# Nanobody mutations at the helix and strand of a stress-response A/B barrel protein

The surface covered by the nanobody consists of a helix, a short loop and the adjoining strand of a stress-response A/B barrel domain-containing protein from Spirosomataceae. All structures and changes in binding described here come from computation, with no experimental measurement.

Target sequence: MAFACSPKEESQEVETEATSEANPITEPAEINPFIHHVYFYLNNPESKEDRDKLVEGLNKLAEVETIQAHYIGFPASTDREVIVKDYQVSWMCFFKNLEEEEMYQKDPIHLKFIEDYGHLWSTVKVYDSIGE

Starting nanobody sequence: EVQLVESGGGLVQPGGSLRLSCAASGSIFEILAMAWYRQAPGKGRELVAGIFGGILISYADSVKGRFTISRDNAKNTLYLQMNSLRPEDTAVYYCAFLARLDGSSELTNYWGQGTLVTVSS

Structure prediction before any mutation:
């Protein structure tokens, strides 16, 4: 069962950009990860400066120990009408389970992130999902 | 809809005290953060004090020991007790709640319109 997730061998070679944070060469995690996905809507949606400050904050937030993997993204240049593109930054985290996501929510690093960067956004939309 | 209304600002002499209040109206279901910010003329807005995740209470270094943040959960009201006021505390003070309304799936930052505090002899 565990090695059934192994089609990932080729993904190992992509480490050139994942030098530290967006790891990795991610060994196959638990087969049922908890995924916490946040879409940020900035107060100033067209401000590259504010977007870059938020990304700075997210890179610090990525240091929370319970995060197994993370990705910071932006709306892709795709144009089907079903595609939601009105957000500015996408924050996607993988956790072992709900308990470790709850530890993340209370982690001093997470609370400091809200303190230092929370003024940048107007709203966030949060999608939590689990594997089976 | 949420409206935040600050009150308690005014003119005070150095060394004096003021107590700011921020009352929230509307169907707030969940509050993740509550904070006071201030903005002096010609300067950026800075965090003064906040309660984050109901756990972290934080103060700007310039106000530690002089200001105390507190809340009344039953009334969704945030307070800032400001003692030993100095001229450099002169600013418009804004409260902010990161909150989710009843029936909403979004967390939103709500801001008050501000209350002026002037510390001058």
């Amino acid at each position: 069962m565990a090695f059934a997730c192994s089609p990932k061998e080729e993904s190992q070679e992509v480490e050139t950009e994942a030098t530290s944070e967006a790891n990795p060469i991610t060994e196959p995690a638990e087969i049922n990860p908890f995924i916490h996905h946040v879409y940020f809507y900035l107060n100033n949606p067209e401000s590259k400066e504010d977007r870059d400050k938020l990304v700075e904050g997210l890179n610090k937030l990525a240091e929370v120990e319970t995060i197994q993997a993370h990705y910071i993204g932006f709306p892709a240049s795709t144009d089907r009408e079903v595609i939601v593109k009105d957000y500015q930054v996408s924050w996607m985290c993988f956790f072992k389970n709900l308990e470790e996501e709850e530890m993340y929510q209370k982690d001093p690093i997470h609370l400091k992130f809200i303190e230092d960067y929370g003024h940048l956004w107007s709203t966030v939309k949060v999608y939590d999902s689990i594997g089976e | 809809e949420v409206q935040l209304v600050e009150s308690g600002g005014g003119l005070v002499q150095p060394g004096g005290s003021l107590r700011l209040s921020c009352a929230a109206s509307g169907s707030i279901f969940e509050i993740l953060a509550m904070a006071w910010y201030r903005q002096a003329p010609g300067k950026g807005r800075e965090l003064v004090a906040g309660i984050f995740g109901g756990i972290l209470i934080s103060y700007a270094d310039s106000v530690k020991g002089r200001f105390t943040i507190s809340r009344d959960n039953a009334k969704n009201t945030l307070y800032l007790q400001m003692n030993s006021l100095r001229p450099e505390d002169t600013a418009v003070y804004y409260c902010a709640f990161l909150a989710r309304l009843d029936g909403s799936s979004e967390l939103t930052n709500y801001w008050g319109q501000g209350t002026l505090v002037t510390v001058s002899s």

Numbering is sequential along each chain and follows no antibody scheme. The target helix presents Leu111, Ile114 and Glu115 to the binder's CDR1, CDR2 and framework. CDR3 meets target Gly118, loop residue Trp121 and the strand beginning at Ser122. All mutations are in the binder. Each candidate is made from and compared with the reference, the leading design at that point, which is initially the starting nanobody.

## E106H

E106H is predicted to be strongly deleterious. In the reference, CDR3 residue Glu106 lies against target Lys125 and forms a salt bridge with it. Histidine is mostly uncharged at neutral pH, so loss of charge pairing is a plausible cause, although the candidate cannot be placed reliably on the target.

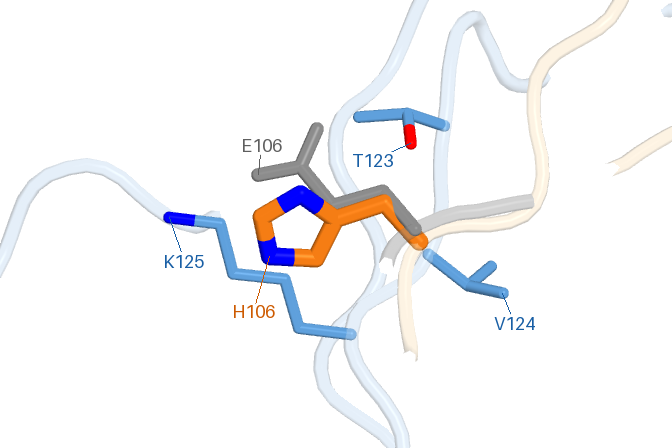
E106H near target Thr123, Val124 and Lys125, with the old side chain in gray, the new one in orange and target residues in blue. In every panel, a dashed line is a polar contact in that particular model; the discussion ignores those that don't recur across predictions.

## L98F/N109R

Predicted binding is much weaker with L98F/N109R. Binder Leu98 only grazes target Ile114 and Trp121, whereas binder Asn109 hydrogen-bonds to the backbone of target Gly118 and Trp121 and pairs its main chain with Ser122. A long, charged arginine may suit this site poorly, but the candidate's pose is uncertain and the two effects cannot be separated.

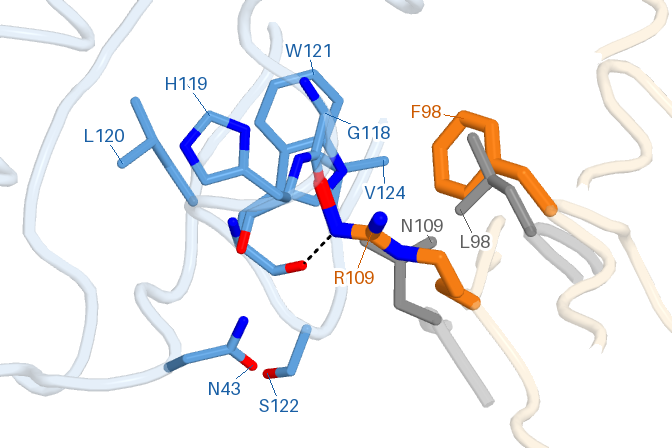
L98F/N109R around target Gly118, Trp121 and Ser122.

## T108S/N109S

The double mutation T108S/N109S is predicted to be highly deleterious. Binder Thr108 normally hydrogen-bonds to target Thr123. Serine retains a hydroxyl but lacks the branching that favors strand geometry, and at position 109 it may be too short to replace asparagine's bonds. Without a dependable model of the complex, both explanations are tentative.

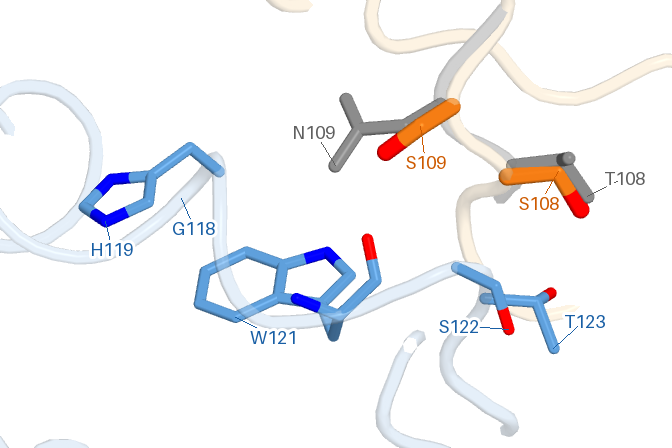
T108S/N109S overlaid on the reference pose, beside target Gly118, Trp121 and Thr123.

## F52N/L56W

With F52N/L56W, predicted binding falls sharply. In the reference CDR2, Phe52 rests against target Ile114 and Glu115, and Leu56 against target Leu111. Asparagine offers much less nonpolar surface and tryptophan needs more room, so either could disturb the fit to the helix. No reliable pose is available to distinguish them.

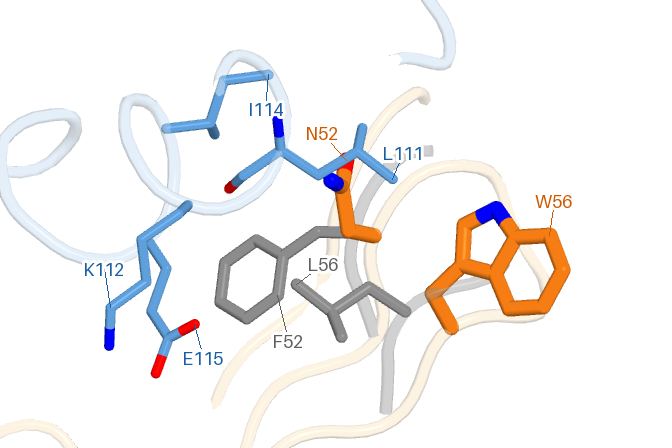
F52N/L56W overlaid on the reference pose, with target Leu111, Ile114 and Glu115.

## F52I/N109Q

F52I/N109Q also gives much weaker predicted binding. Isoleucine keeps binder position 52 hydrophobic but lacks the flat ring that covers target Ile114, and glutamine extends the amide at binder position 109 by a carbon. The candidate's placement is unresolved, but the result suggests that chemical similarity does not ensure a fit.

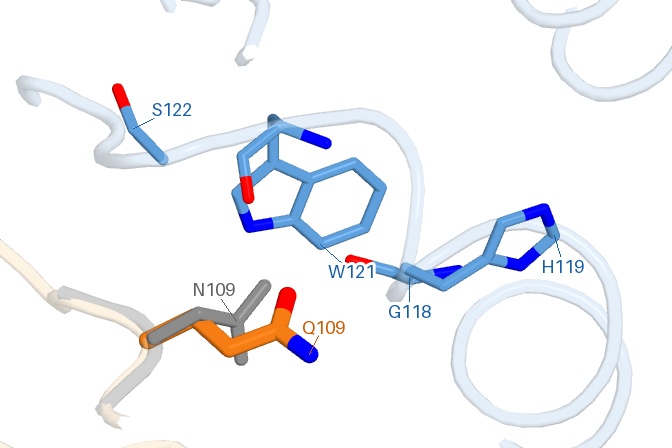
N109Q overlaid on the reference pose, near target Gly118, Trp121 and Ser122.

## N109W

N109W is predicted to be beneficial. Binder Trp109 gives up asparagine's hydrogen bond to the target Trp121 backbone but retains the bond to Gly118 and the main-chain pairing with Ser122. It also lies against all of these residues. Glycine leaves the helix surface open, and the indole probably helps by covering that surface while still offering a hydrogen-bond donor. This candidate becomes the reference.

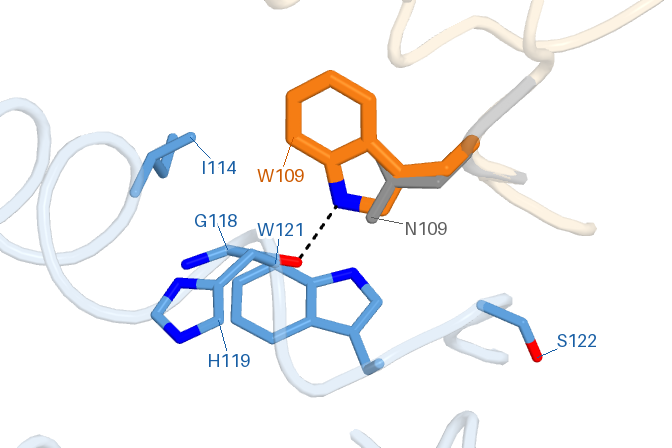
N109W beside target Gly118, Trp121 and Ser122.

## T108D/W109M

Predicted binding is far weaker for T108D/W109M, which alters the binder residues facing target Thr123 and Gly118. Aspartate introduces a charge and is a poor strand former, while methionine has neither a ring nor a side-chain donor. Either could contribute, but the modelled complex is too uncertain to show which contacts survive.

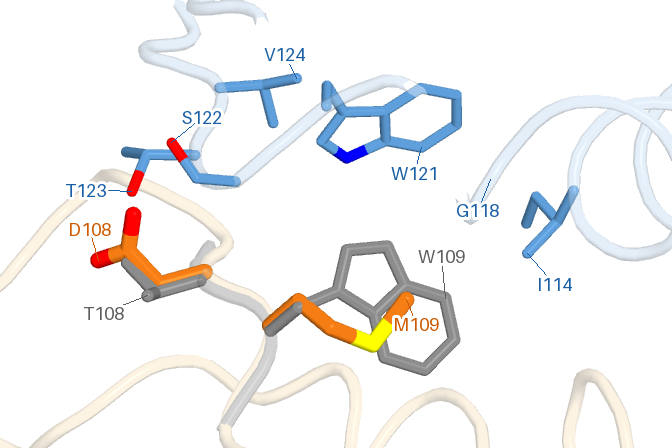
T108D/W109M overlaid on the reference pose, with target Gly118, Trp121 and Thr123.

## L98Y/T108L

L98Y/T108L is predicted to carry a large penalty. Leucine at binder position 108 cannot reproduce threonine's side-chain hydrogen bond to target Thr123. Tyrosine at binder position 98 brings a ring and a polar hydroxyl to a site near nonpolar target Ile114 and Trp121. The pose is unreliable, and neither mutation can be singled out.

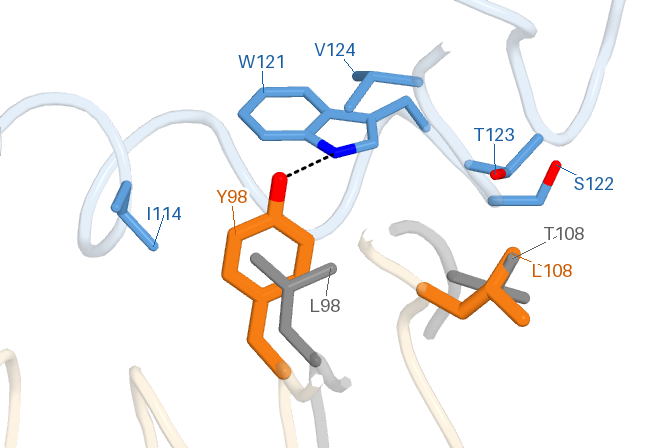
L98Y/T108L near target Ile114, Trp121 and Thr123.

## L56F/L107F

The L56F/L107F candidate has weaker predicted binding. Binder Phe56 still meets target Leu111. In CDR3, Phe107 keeps the main-chain hydrogen bond to target Val124 but loses the packing that leucine makes there. That loss may account for the decline, although a poorer fit at position 56 is also possible.

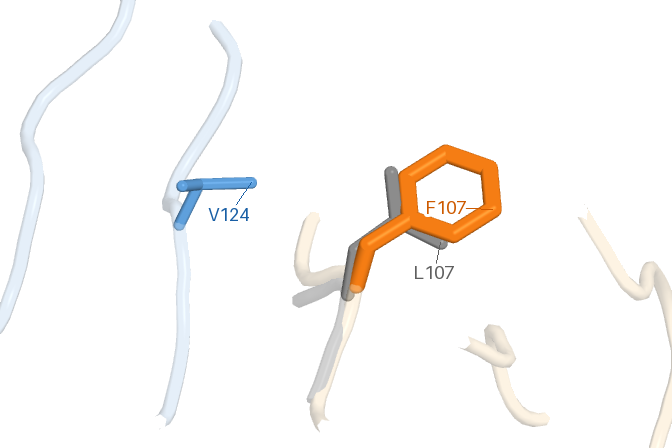
L107F opposite target Val124.

## S58Y/E106Q

S58Y/E106Q is predicted to be markedly deleterious. In the reference, binder Ser58 touches and hydrogen-bonds to target Glu115, while binder Glu106 contacts target Thr123 and pairs with Lys125. Tyrosine moves the hydroxyl much farther from the backbone, and glutamine removes the charge. No trustworthy pose emerges, but the outcome is consistent with a need for the salt bridge.

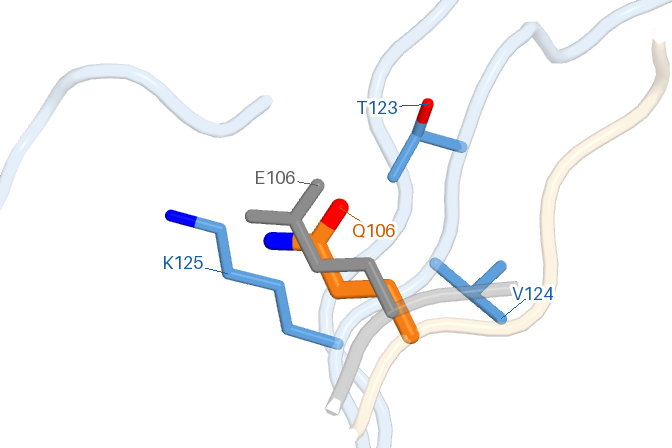
E106Q overlaid on the reference pose, near target Thr123 and Lys125.

## L107W/W109N

For L107W/W109N, predicted binding is weaker. Binder Trp107 preserves both the main-chain bond and the packing with target Val124. Restoring asparagine at binder position 109 recovers the bond to the target Trp121 backbone but removes the ring's coverage of Gly118, Trp121 and Ser122. Given the earlier N109W result, the reversion is the likelier cause.

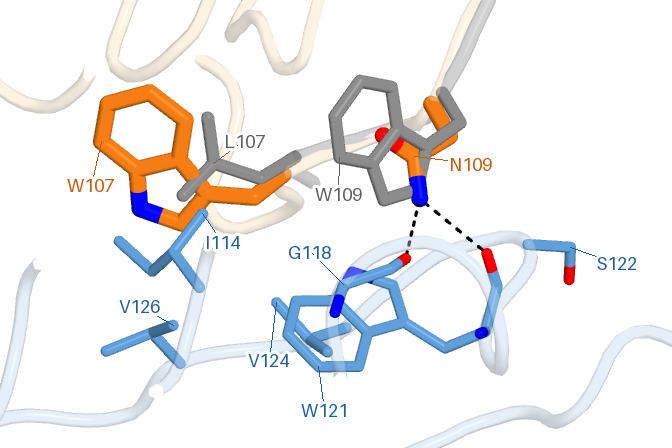
L107W/W109N with target Gly118, Trp121, Ser122 and Val124.

## L98F/L107W

The combination L98F/L107W is predicted to be beneficial. Binder Phe98 rests against target Trp121, which leucine only brushes, and binder Trp107 maintains the contacts with target Val124. Added aromatic packing is a reasonable explanation, though neither mutation is tested alone. Each appears in an earlier, unfavorable candidate that lacks Trp109, so those results do not rule out the individual mutations. Both are carried into the new reference.

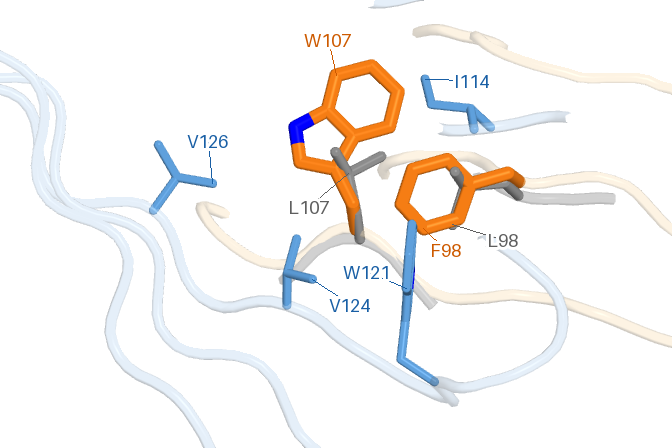
L98F/L107W beside target Trp121 and Val124.

## G103R/S105N

Predicted binding is stronger with G103R/S105N. Binder Asn105 keeps serine's main-chain pairing with target Val126 and adds hydrogen bonds to the Val126 backbone and to Tyr127, while binder Glu106 loses its contact with target Thr123. Neither glycine nor arginine at binder position 103 contacts the target consistently. The longer reach of the asparagine amide may explain the gain, but an indirect effect of Arg103 cannot be excluded. The reference now includes both mutations.

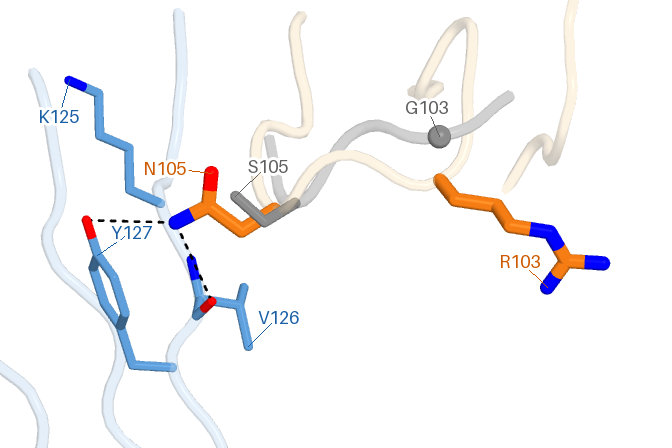
G103R/S105N near target Lys125, Val126 and Tyr127.

## G53M

G53M alone is predicted to be strongly deleterious. Binder Gly53 in CDR2 makes only glancing contact with target Leu111. Methionine instead reaches target Gln105, and the nanobody shifts on the surface. The original arrangement may leave little room for a long side chain, or may depend on glycine's backbone flexibility.

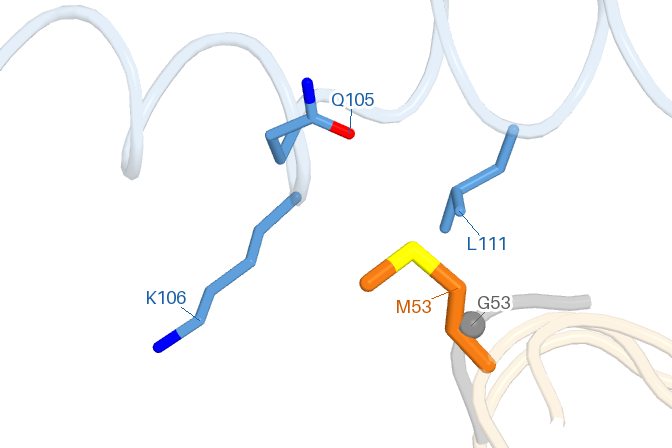
G53M with target Gln105, Lys106 and Leu111.

## F52R/I55M

F52R/I55M greatly weakens predicted binding. Binder Arg52 leaves target Ile114 and Glu115, contacting Leu111 and Gln105 and hydrogen-bonding to the latter. Binder Met55 does not sustain isoleucine's contact with target Leu111, and CDR1 residue Leu32 separates from target Ile114. The new polar bonds apparently do not compensate for the lost hydrophobic packing.

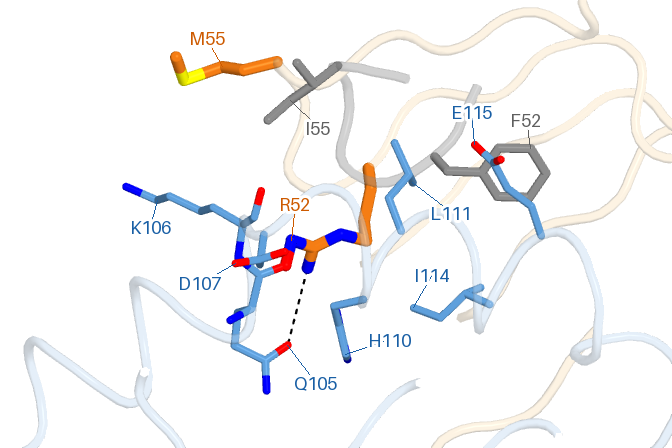
F52R/I55M near target Gln105, Leu111, Ile114 and Glu115.

## F52D

Predicted binding is much weaker with F52D. Binder Asp52 contacts target Leu111 in place of Ile114 and Glu115, and binder Ile55 loses its hold on Leu111. New contacts form from binder Tyr37, Leu56 and Phe98 to the target Glu115 backbone, Pro108 and Val124, respectively, without offsetting the loss. A small, charged side chain probably covers the helix poorly and may also be repelled by Glu115.

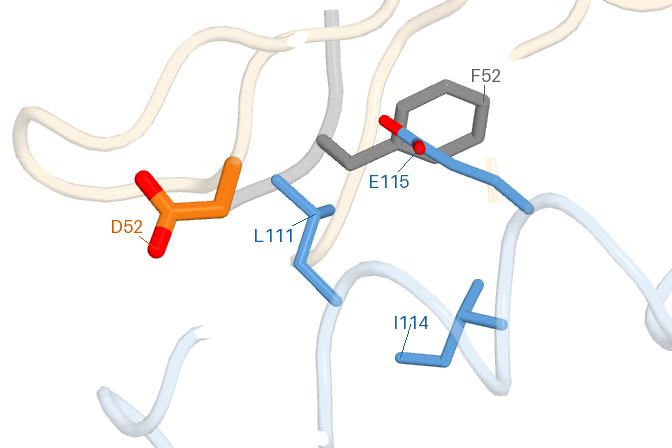
F52D beside target Leu111, Ile114 and Glu115.

## S58T/W109Y

A large loss in predicted binding accompanies S58T/W109Y. Binder Thr58 keeps the hydrogen bond to target Glu115 and also lies against it. Binder Tyr109 still covers target Gly118 and Trp121 and pairs with Ser122, but loses the bond to the Gly118 backbone. This suggests that an aromatic ring needs a suitably placed donor here, although S58T may share responsibility.

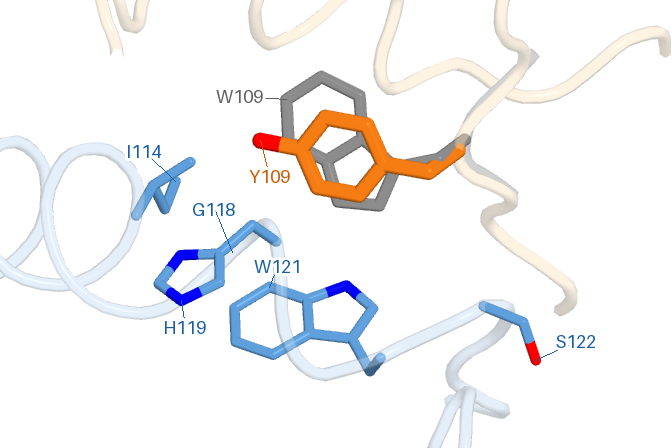
W109Y near target Gly118, Trp121 and Ser122.

## G53E/F98W

G53E/F98W is predicted to be severely deleterious. Glutamate adds bulk and charge at binder position 53, near target Leu111, and tryptophan enlarges the binder ring that meets target Trp121. The candidate cannot be positioned with confidence. The G53M result casts suspicion on G53E, leaving the effect of F98W unknown.

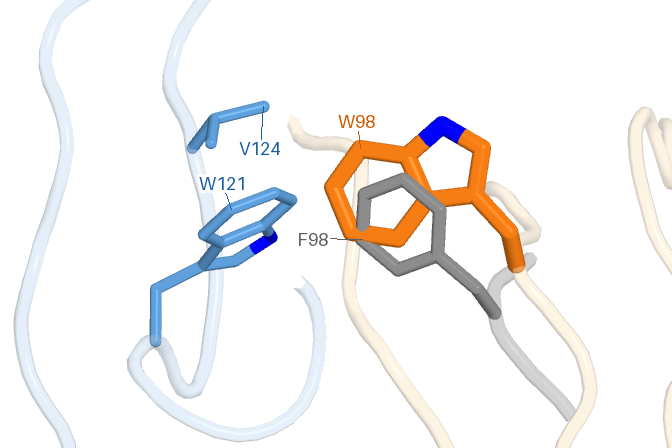
F98W beside target Trp121 and Val124.

## The resulting design

The best design overall carries L98F/G103R/S105N/L107W/N109W, all in CDR3. Its predicted binding is much stronger than that of the starting nanobody, and its interface is modelled with confidence.

Final nanobody sequence: EVQLVESGGGLVQPGGSLRLSCAASGSIFEILAMAWYRQAPGKGRELVAGIFGGILISYADSVKGRFTISRDNAKNTLYLQMNSLRPEDTAVYYCAFFARLDRSNEWTWYWGQGTLVTVSS

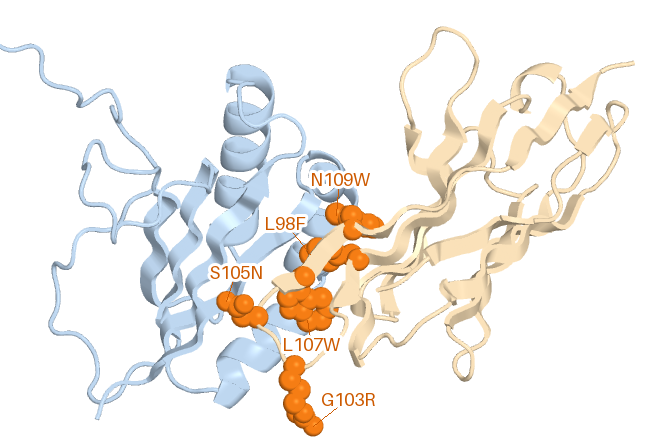
The whole final complex, with the target in pale blue, the binder in pale orange and side chains that differ from the start as orange spheres.

## What the predictions favor

On the target helix, the predictions favor hydrophobic coverage of Leu111 and Ile114, supplied by binder Leu32, Phe52, Ile55 and Leu56. They also favor keeping glycine at binder position 53 and the small hydroxyl of Ser58 opposite target Glu115. Around target Gly118 and Trp121, the preferred binder residue is Trp109, which combines a broad ring with a hydrogen bond to the backbone, accompanied by Phe98.

Along the target strand, the favored CDR3 pairs its main chain with Ser122, Val124 and Val126. Its side chains provide a hydroxyl at position 108 for target Thr123, a nonpolar tryptophan face at 107 for Val124, a negative charge at 106 for Lys125 and an amide at 105 for Val126 and Tyr127.

The clearest changes to avoid, each tested alone, are aspartate at binder position 52, methionine at 53 and histidine at 106. Every candidate that replaces Thr108, or removes Trp109 once it is present, also has weaker predicted binding, though that evidence comes from paired mutations.